# Designing a minibinder against a Bacteroidota RNA polymerase

This site asks a binder to cover aromatic and aliphatic side chains while also accommodating the acidic groups beside them. Burying the first kind is favorable, but burying a carboxylate without a partner is costly. The target is an RNA polymerase from Bacteroidota, possibly a single domain of it, and the binder has 63 residues. All structures and effects described here come from computation, not experiment.

Target sequence: MRVVNISEEALLSGLKLGEETAFAKIYALHVKSIYAFVLKILKSPSISEDVVQEVFIKLWENAARIDTSTSIKPYVFTIARNLSLNIIRNAGREQWISDEIAAHAFDSAEDGLAFTQHRQTRQFLDHAIAQLPPKRREIYELCHGDGYTYKQAAQKLGIKDSTINSQMVKAIRSIKAYLIKNGALLLLFTLK

Starting binder: MTEDELKFYIWQKEILTKWAEKLKERMADNPDSDNNERDRRLLGAMQIIVQEATKAIKEYENE

This is the structural model for those sequences.
Amino acid sequence: MRVVNISEEALLSGLKLGEETAFAKIYALHVKSIYAFVLKILKSPSISEDVVQEVFIKLWENAARIDTSTSIKPYVFTIARNLSLNIIRNAGREQWISDEIAAHAFDSAEDGLAFTQHRQTRQFLDHAIAQLPPKRREIYELCHGDGYTYKQAAQKLGIKDSTINSQMVKAIRSIKAYLIKNGALLLLFTLK
Amino acid sequence: MTEDELKFYIWQKEILTKWAEKLKERMADNPDSDNNERDRRLLGAMQIIVQEATKAIKEYENE
Repeated sequence: MRVVNISEEALLSGLKLGEETAFAKIYALHVKSIYAFVLKILKSPSISEDVVQEVFIKLWENAARIDTSTSIKPYVFTIARNLSLNIIRNAGREQWISDEIAAHAFDSAEDGLAFTQHRQTRQFLDHAIAQLPPKRREIYELCHGDGYTYKQAAQKLGIKDSTINSQMVKAIRSIKAYLIKNGALLLLFTLK
Repeated sequence: MTEDELKFYIWQKEILTKWAEKLKERMADNPDSDNNERDRRLLGAMQIIVQEATKAIKEYENE
């Protein structure tokens, strides 16, 4: 036996009393694995960082009510799972997305290298953009990347405003389809 | 300390700096909130974590 050692019991007791050092130690022990878990579900480094913050805020807010027999790691992971699923559910108010993401996100157990995967998430978006036909990609990058209004992009490229609009609709649709297919759904929030 | 551990401490400092700034903004925007003493103590805990990460980074750089 010995699922929970004496130091974990002391950390939980300190946390329940609002001790900052107990919270700091619990955070340090678990933040890497929590971030990896959340990133595997959400695929967005920036959203995952926000979720990790919220996980530990909720731990802090609920600390006094934690049962002394509770194991800290499963407790913190439950918060992370619930917050991640809530974010997926809210993103999936666009009908058909949320349940499929949640199912896929929990299929593969994976090691905690997720804090270095920021580059891979960016690569999903870059690949989606690279799949666009060259002219459509140019239009998308002007409007989304460089902040041009549709009128400004039309002037720069010497084409009608209506062409810019139709190309952006098609670009956003194609990028959404790619991100959905590859399980990177929370990057959809980066599309207007 | 390994290079992966160094990257972790650098990332930890970055994320906690962002978190602390957001929390300070919320406290400034809601000065009468019942949660401000709790949140001040939470900022203190974050400072402890950042201080330990900073020390670890400095020790690595001095090797």

The binder's first helix lays F8, W11, L16 and W19 along a target surface that includes Y27, V31, Y35 and F56. Its second helix brings L42, A45 and I49 to the target's F23, A24, Y27 and W60. Each design below is made from the current lead and compared with it.

## The first helix and the area around target Q53

With F8->V and K18->S, predicted affinity is lower. No reliable bound arrangement emerges, so only the old contacts offer clues. Binder F8 rests against target V31 and K32, whereas K18 only grazes target E49 and Q53. Valine may be too short to replace the ring, though the edits are not tested separately.

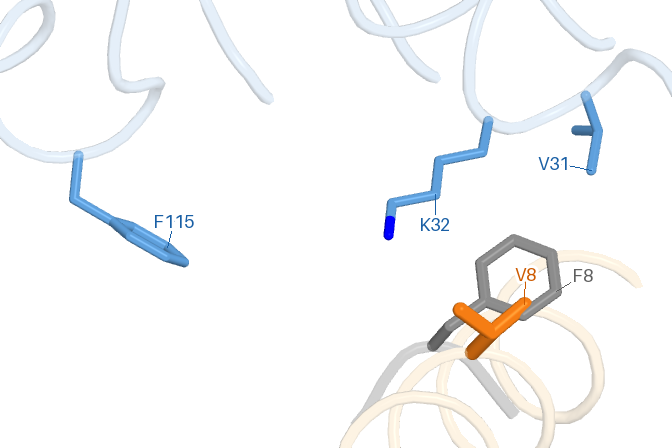
F8->V near target V31 and K32, with the old side chain in gray, the new one in orange and target residues in blue. Only one of the repeated predictions is pictured each time, with dashes for its possible hydrogen bonds; only those that persist from model to model count as bonds in the text.

K22->N with M46->Y gives much higher predicted affinity. Binder position 22 trades a salt bridge to target D50 for a hydrogen bond to Q53. M46 has no steady partner, while the tyrosine lightly reaches target F23, Q53 and I57. Binder W19 also gains a backbone hydrogen bond to Q53, suggesting a better fit around this amide, which can both donate and accept hydrogen bonds. This design becomes the current lead.

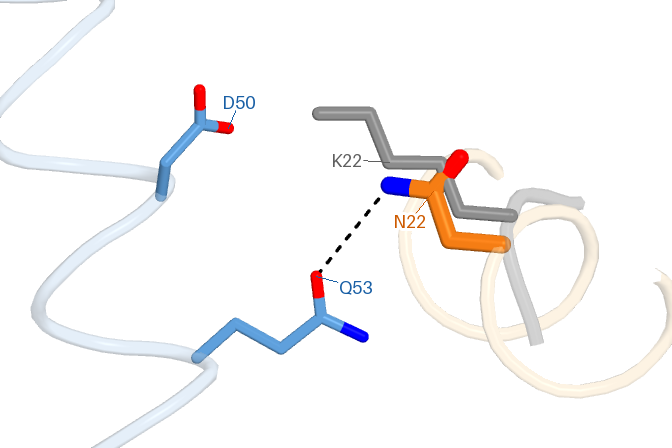
K22->N beside target D50 and Q53.

The combination R26->L, L42->F and I48->R is predicted to be very harmful, and yields no dependable model of the complex. In the current lead, binder R26 pairs with target E54, L42 sits against F23, I57 and W60, and I48 lies on E20, T21 and A24. Lost charge pairing, added bulk or a charge on a partly nonpolar patch could each contribute.

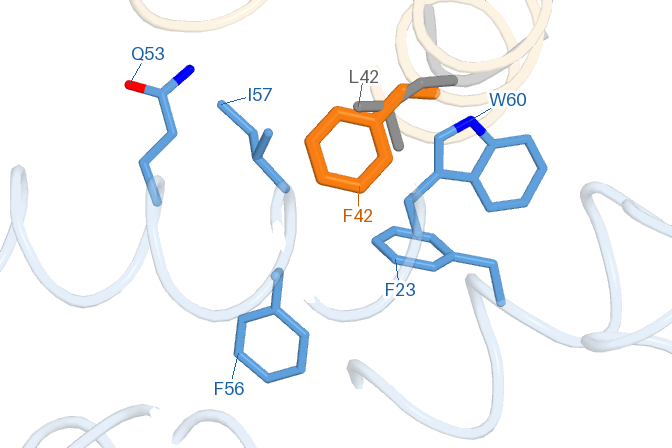
L42->F laid onto the earlier pose, among target F23, F56, I57 and W60.

## Target Y27, V31 and E49

Predicted affinity is higher with Q12->S, E14->R and K58->A. Binder S12 keeps the glutamine's contact and hydrogen bond with target Y27, and position 58 has no regular partner in either form. R14 forms a salt bridge with target E49, which the glutamate could not do, and binder K18 now engages E49 and the backbone of target S46. The charge reversal is a plausible but unisolated cause, and all three edits enter the current lead.

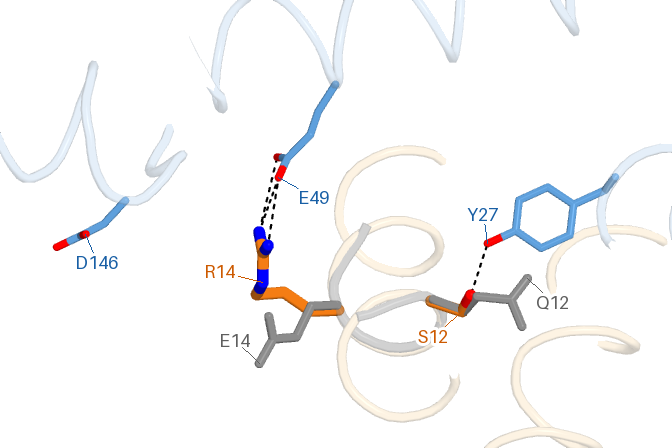
Q12->S and E14->R near target Y27 and E49, with the old binder laid onto the new pose.

F8->D and L16->W lower predicted affinity sharply. Binder D8 makes a salt bridge with target K32 but gives up the phenylalanine's contact with V31. The bulky W16 meets target V31 instead of Y27, where the leucine sits. The new ion pair apparently cannot compensate for the disturbed hydrophobic fit.

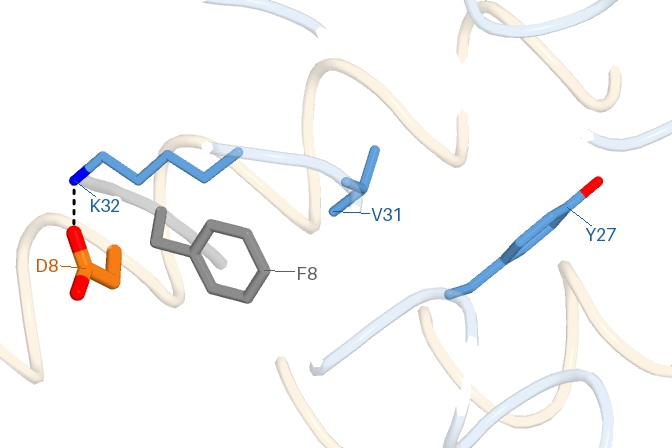
F8->D near target Y27, V31 and K32.

## The second helix at target W60 and E61

For I15->E, R38->K and R41->K, predicted affinity is far lower, and the binder's placement is uncertain. In the current lead, binder I15 lies against target E49, so a glutamate there could bring like charges together. R38 contacts target W60 and E61, and R41 hydrogen-bonds to the backbone of G18. Lysine keeps their charge but lacks the flat guanidinium group. The three effects cannot be separated here.

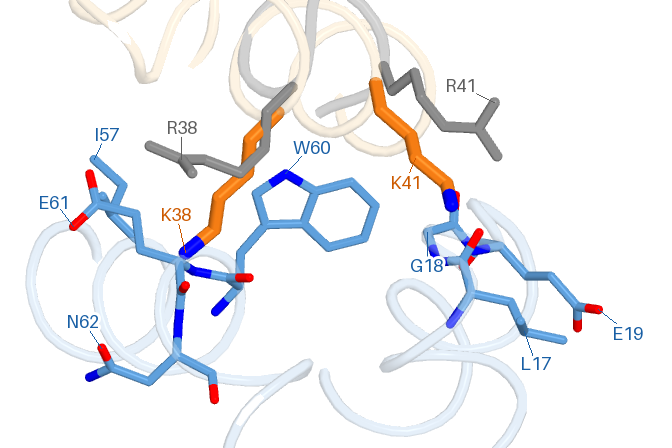
R38->K and R41->K laid onto the earlier pose, near target G18, W60 and E61.

R14->K, L42->F and Y46->M are together predicted to be strongly harmful. Binder K14 preserves the salt bridge to target E49, and F42 still contacts F23 and W60 while adding I57. Methionine at 46, however, loses the tyrosine's contact with target F23 and its hydrogen bond to Q53. That is the most visible loss, though crowding by F42 is also possible.

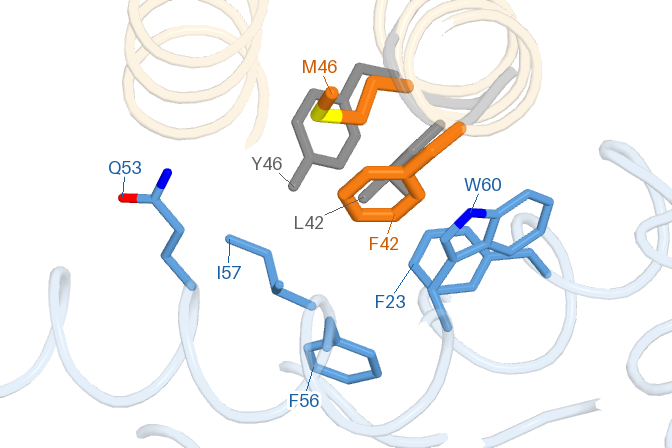
L42->F and Y46->M near target F23, Q53, I57 and W60.

A design with R26->L and R38->N has lower predicted affinity. Binder L26 has no lasting contact, whereas the arginine forms salt bridges with target E54 and E61. N38 hydrogen-bonds to target W60 but no longer reaches E61. Removing positive charge beside this acidic edge probably explains the decline.

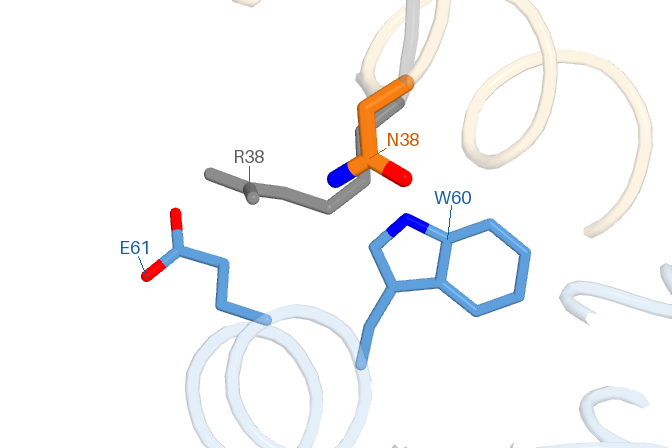
R38->N beside target W60 and E61.

Predicted affinity falls steeply with L23->V, E25->K and L42->R, and the binder docks differently. R42 leaves the leucine's place on target F23 and W60 and pairs with E54, E61 and E100. Binder position 23 shifts from brushing target Q53 to brushing E100, while 25 remains unengaged. A charge at 42 seems poorly suited to the aromatic patch, whatever salt bridges it finds elsewhere.

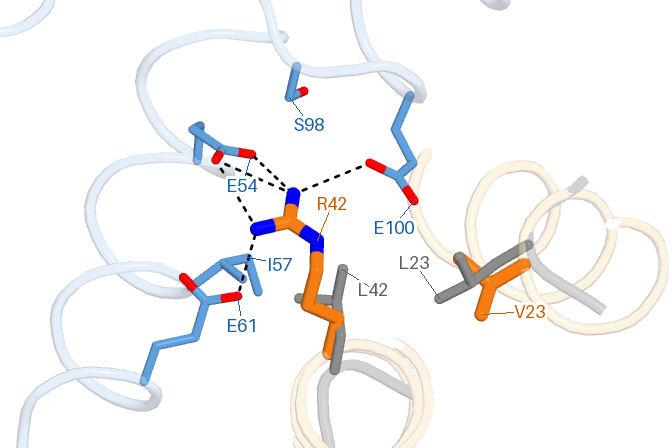
L42->R and L23->V near target E54, E61 and E100, with the old binder laid onto the new pose.

The pair R38->K and D39->Y is predicted to be helpful. Binder D39 holds a negative charge close to target E61, whereas tyrosine lies against that residue and hydrogen-bonds to it, probably relieving repulsion. K38 keeps the backbone hydrogen bond to target W60 and adds one to the backbone of E61. Both edits join the current lead, which suggests that R38->K does not alone explain the earlier drop with I15->E and R41->K.

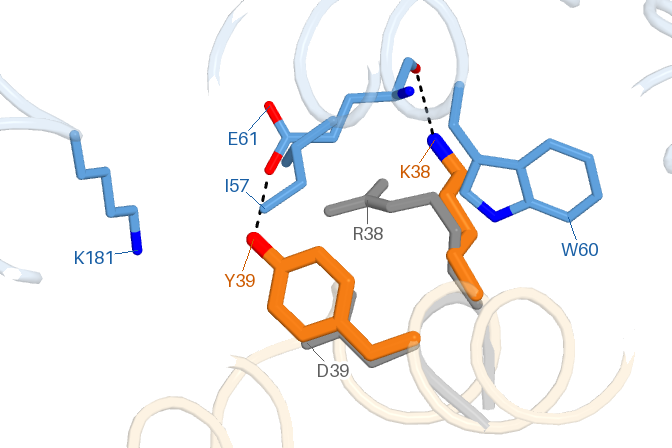
R38->K and D39->Y near target W60 and E61, with the old binder laid onto the new pose.

With R41->I and L42->I, predicted affinity is much lower. Binder I41 touches target G18, E20 and W60 but cannot make the arginine's hydrogen bond to the G18 backbone. I42 keeps the leucine's partners, target F23 and W60. The contacts explain little of so large a drop, although two adjacent beta-branched residues may suit the helix poorly.

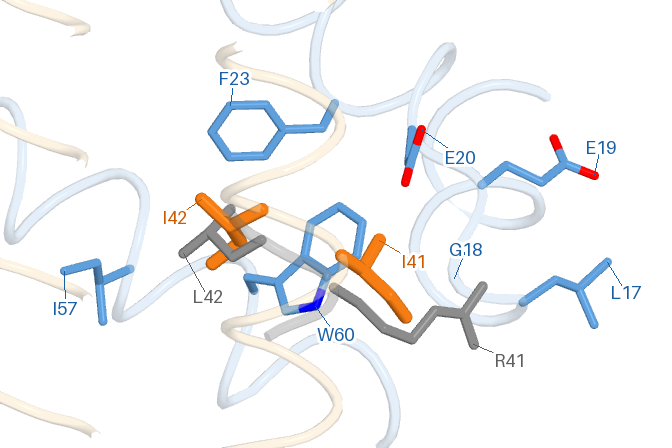
R41->I and L42->I near target G18, E20, F23 and W60.

## Around target Y27 and the flanks of the site

S12->L with L23->N is predicted to be harmless, with no clear gain. Binder L12 contacts target A28 in place of the serine's hydrogen bond to Y27, and N23 turns a glancing contact with Q53 into a hydrogen bond. The pose shifts, taking binder R14 and I15 off target E49 and bringing W19 to V31 and Y35. Gains and losses appear to cancel, and the current lead stays.

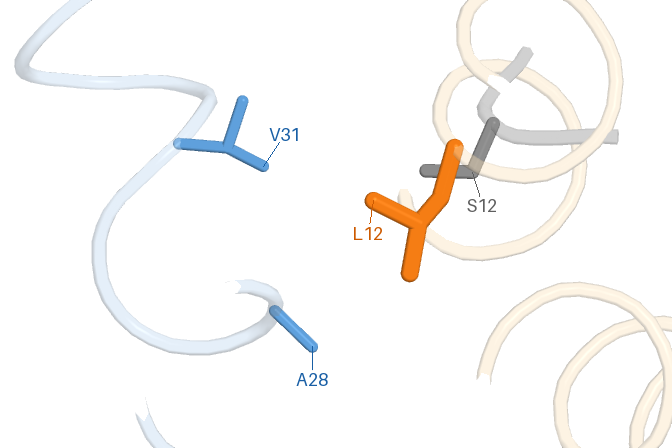
S12->L near target A28 and V31, with the old binder laid onto the new pose.

L16->F and E25->F leave predicted affinity far lower. Binder F16 still meets target Y27, while F25 replaces an unengaged glutamate and finds a separate patch including target I172, I175, L186 and L187. The pose moves, and binder W19 loses target F56. The extra hydrophobic contact may come at the expense of the main site, or the larger residue at 16 may displace the helix.

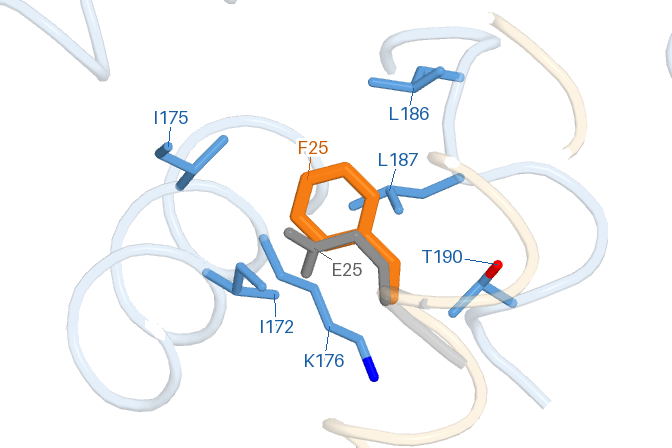
E25->F near target I172, I175, L186 and L187, with the old binder laid onto the new pose.

Predicted affinity is about unchanged by K18->E, N22->S and R41->Y. Binder E18 loses the lysine's bonds to target S46, E49 and D50 and sits near the like charge of E49. S22 and Y41 make only faint contact, giving up hydrogen bonds to target Q53 and G18, respectively. The contacts do not explain this tolerance, but those bonds seem dispensable. The edits are not carried forward.

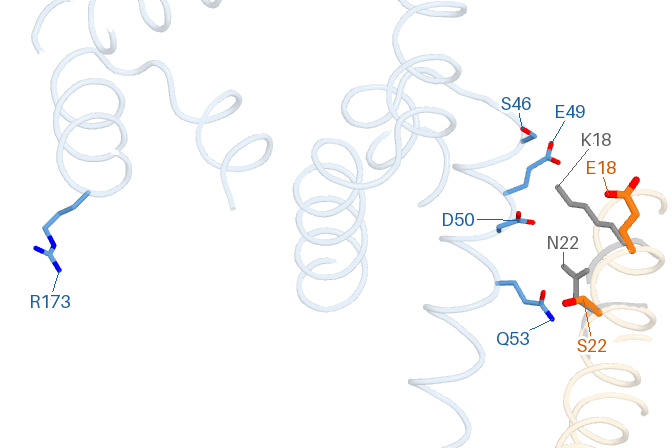
K18->E and N22->S near target S46, E49, D50 and Q53.

E25->L and I49->A are also predicted to be harmless, though no better than the current lead, which is retained. Binder position 25 stays clear of the target. A49 keeps contact with target Y27 but loses F23 and A24, and neighboring binder I48 picks up A24, perhaps compensating.

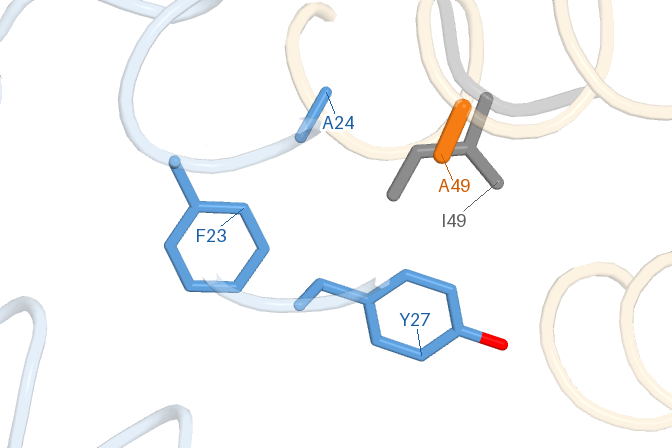
I49->A beside target F23, A24 and Y27.

## The whole interface

The best design carries Q12->S, E14->R, K22->N, R38->K, D39->Y, M46->Y and K58->A. Its interface is modelled with confidence, and its predicted affinity is far higher than that of the starting binder.

Final binder: MTEDELKFYIWSKRILTKWAENLKERMADNPDSDNNEKYRRLLGAYQIIVQEATKAIAEYENE

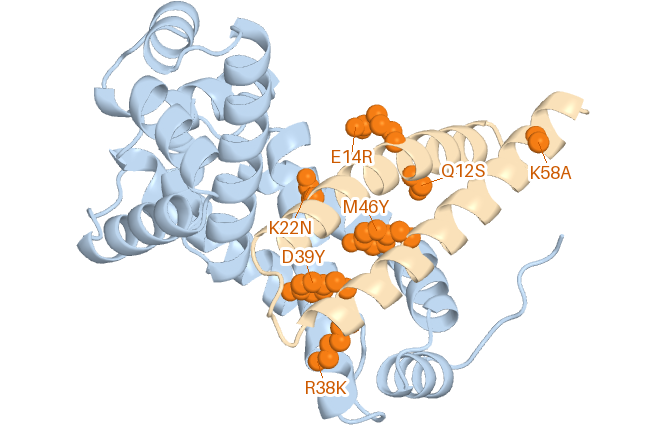
The final complex, with the target in pale blue, the binder in pale orange and the side chains that differ from the start as orange spheres.

The predictions favor a well-fitted hydrophobic center: binder F8 and W11 on target V31, L16 and W19 on Y27, and L42 on F23 and W60. Every design that replaces F8, L16 or L42 fares worse, although always alongside other edits. Tyrosine at binder position 46 appears to suit the border between target F23 and Q53, offering both a ring and a hydroxyl.

Along the acidic edge, the predictions favor positive or hydrogen-bonding binder side chains: R14 near target E49, R26 near E54, and K38 and Y39 near E61. Binder positions 12, 18, 22 and 49 show some latitude, and 41 tolerates tyrosine in one combination. They disfavor acids at binder positions 8, 15 and 39, a charge at 42, and extra bulk at 16 or 42. New salt bridges or outlying hydrophobic contacts are not predicted to pay off when the central fit is disturbed.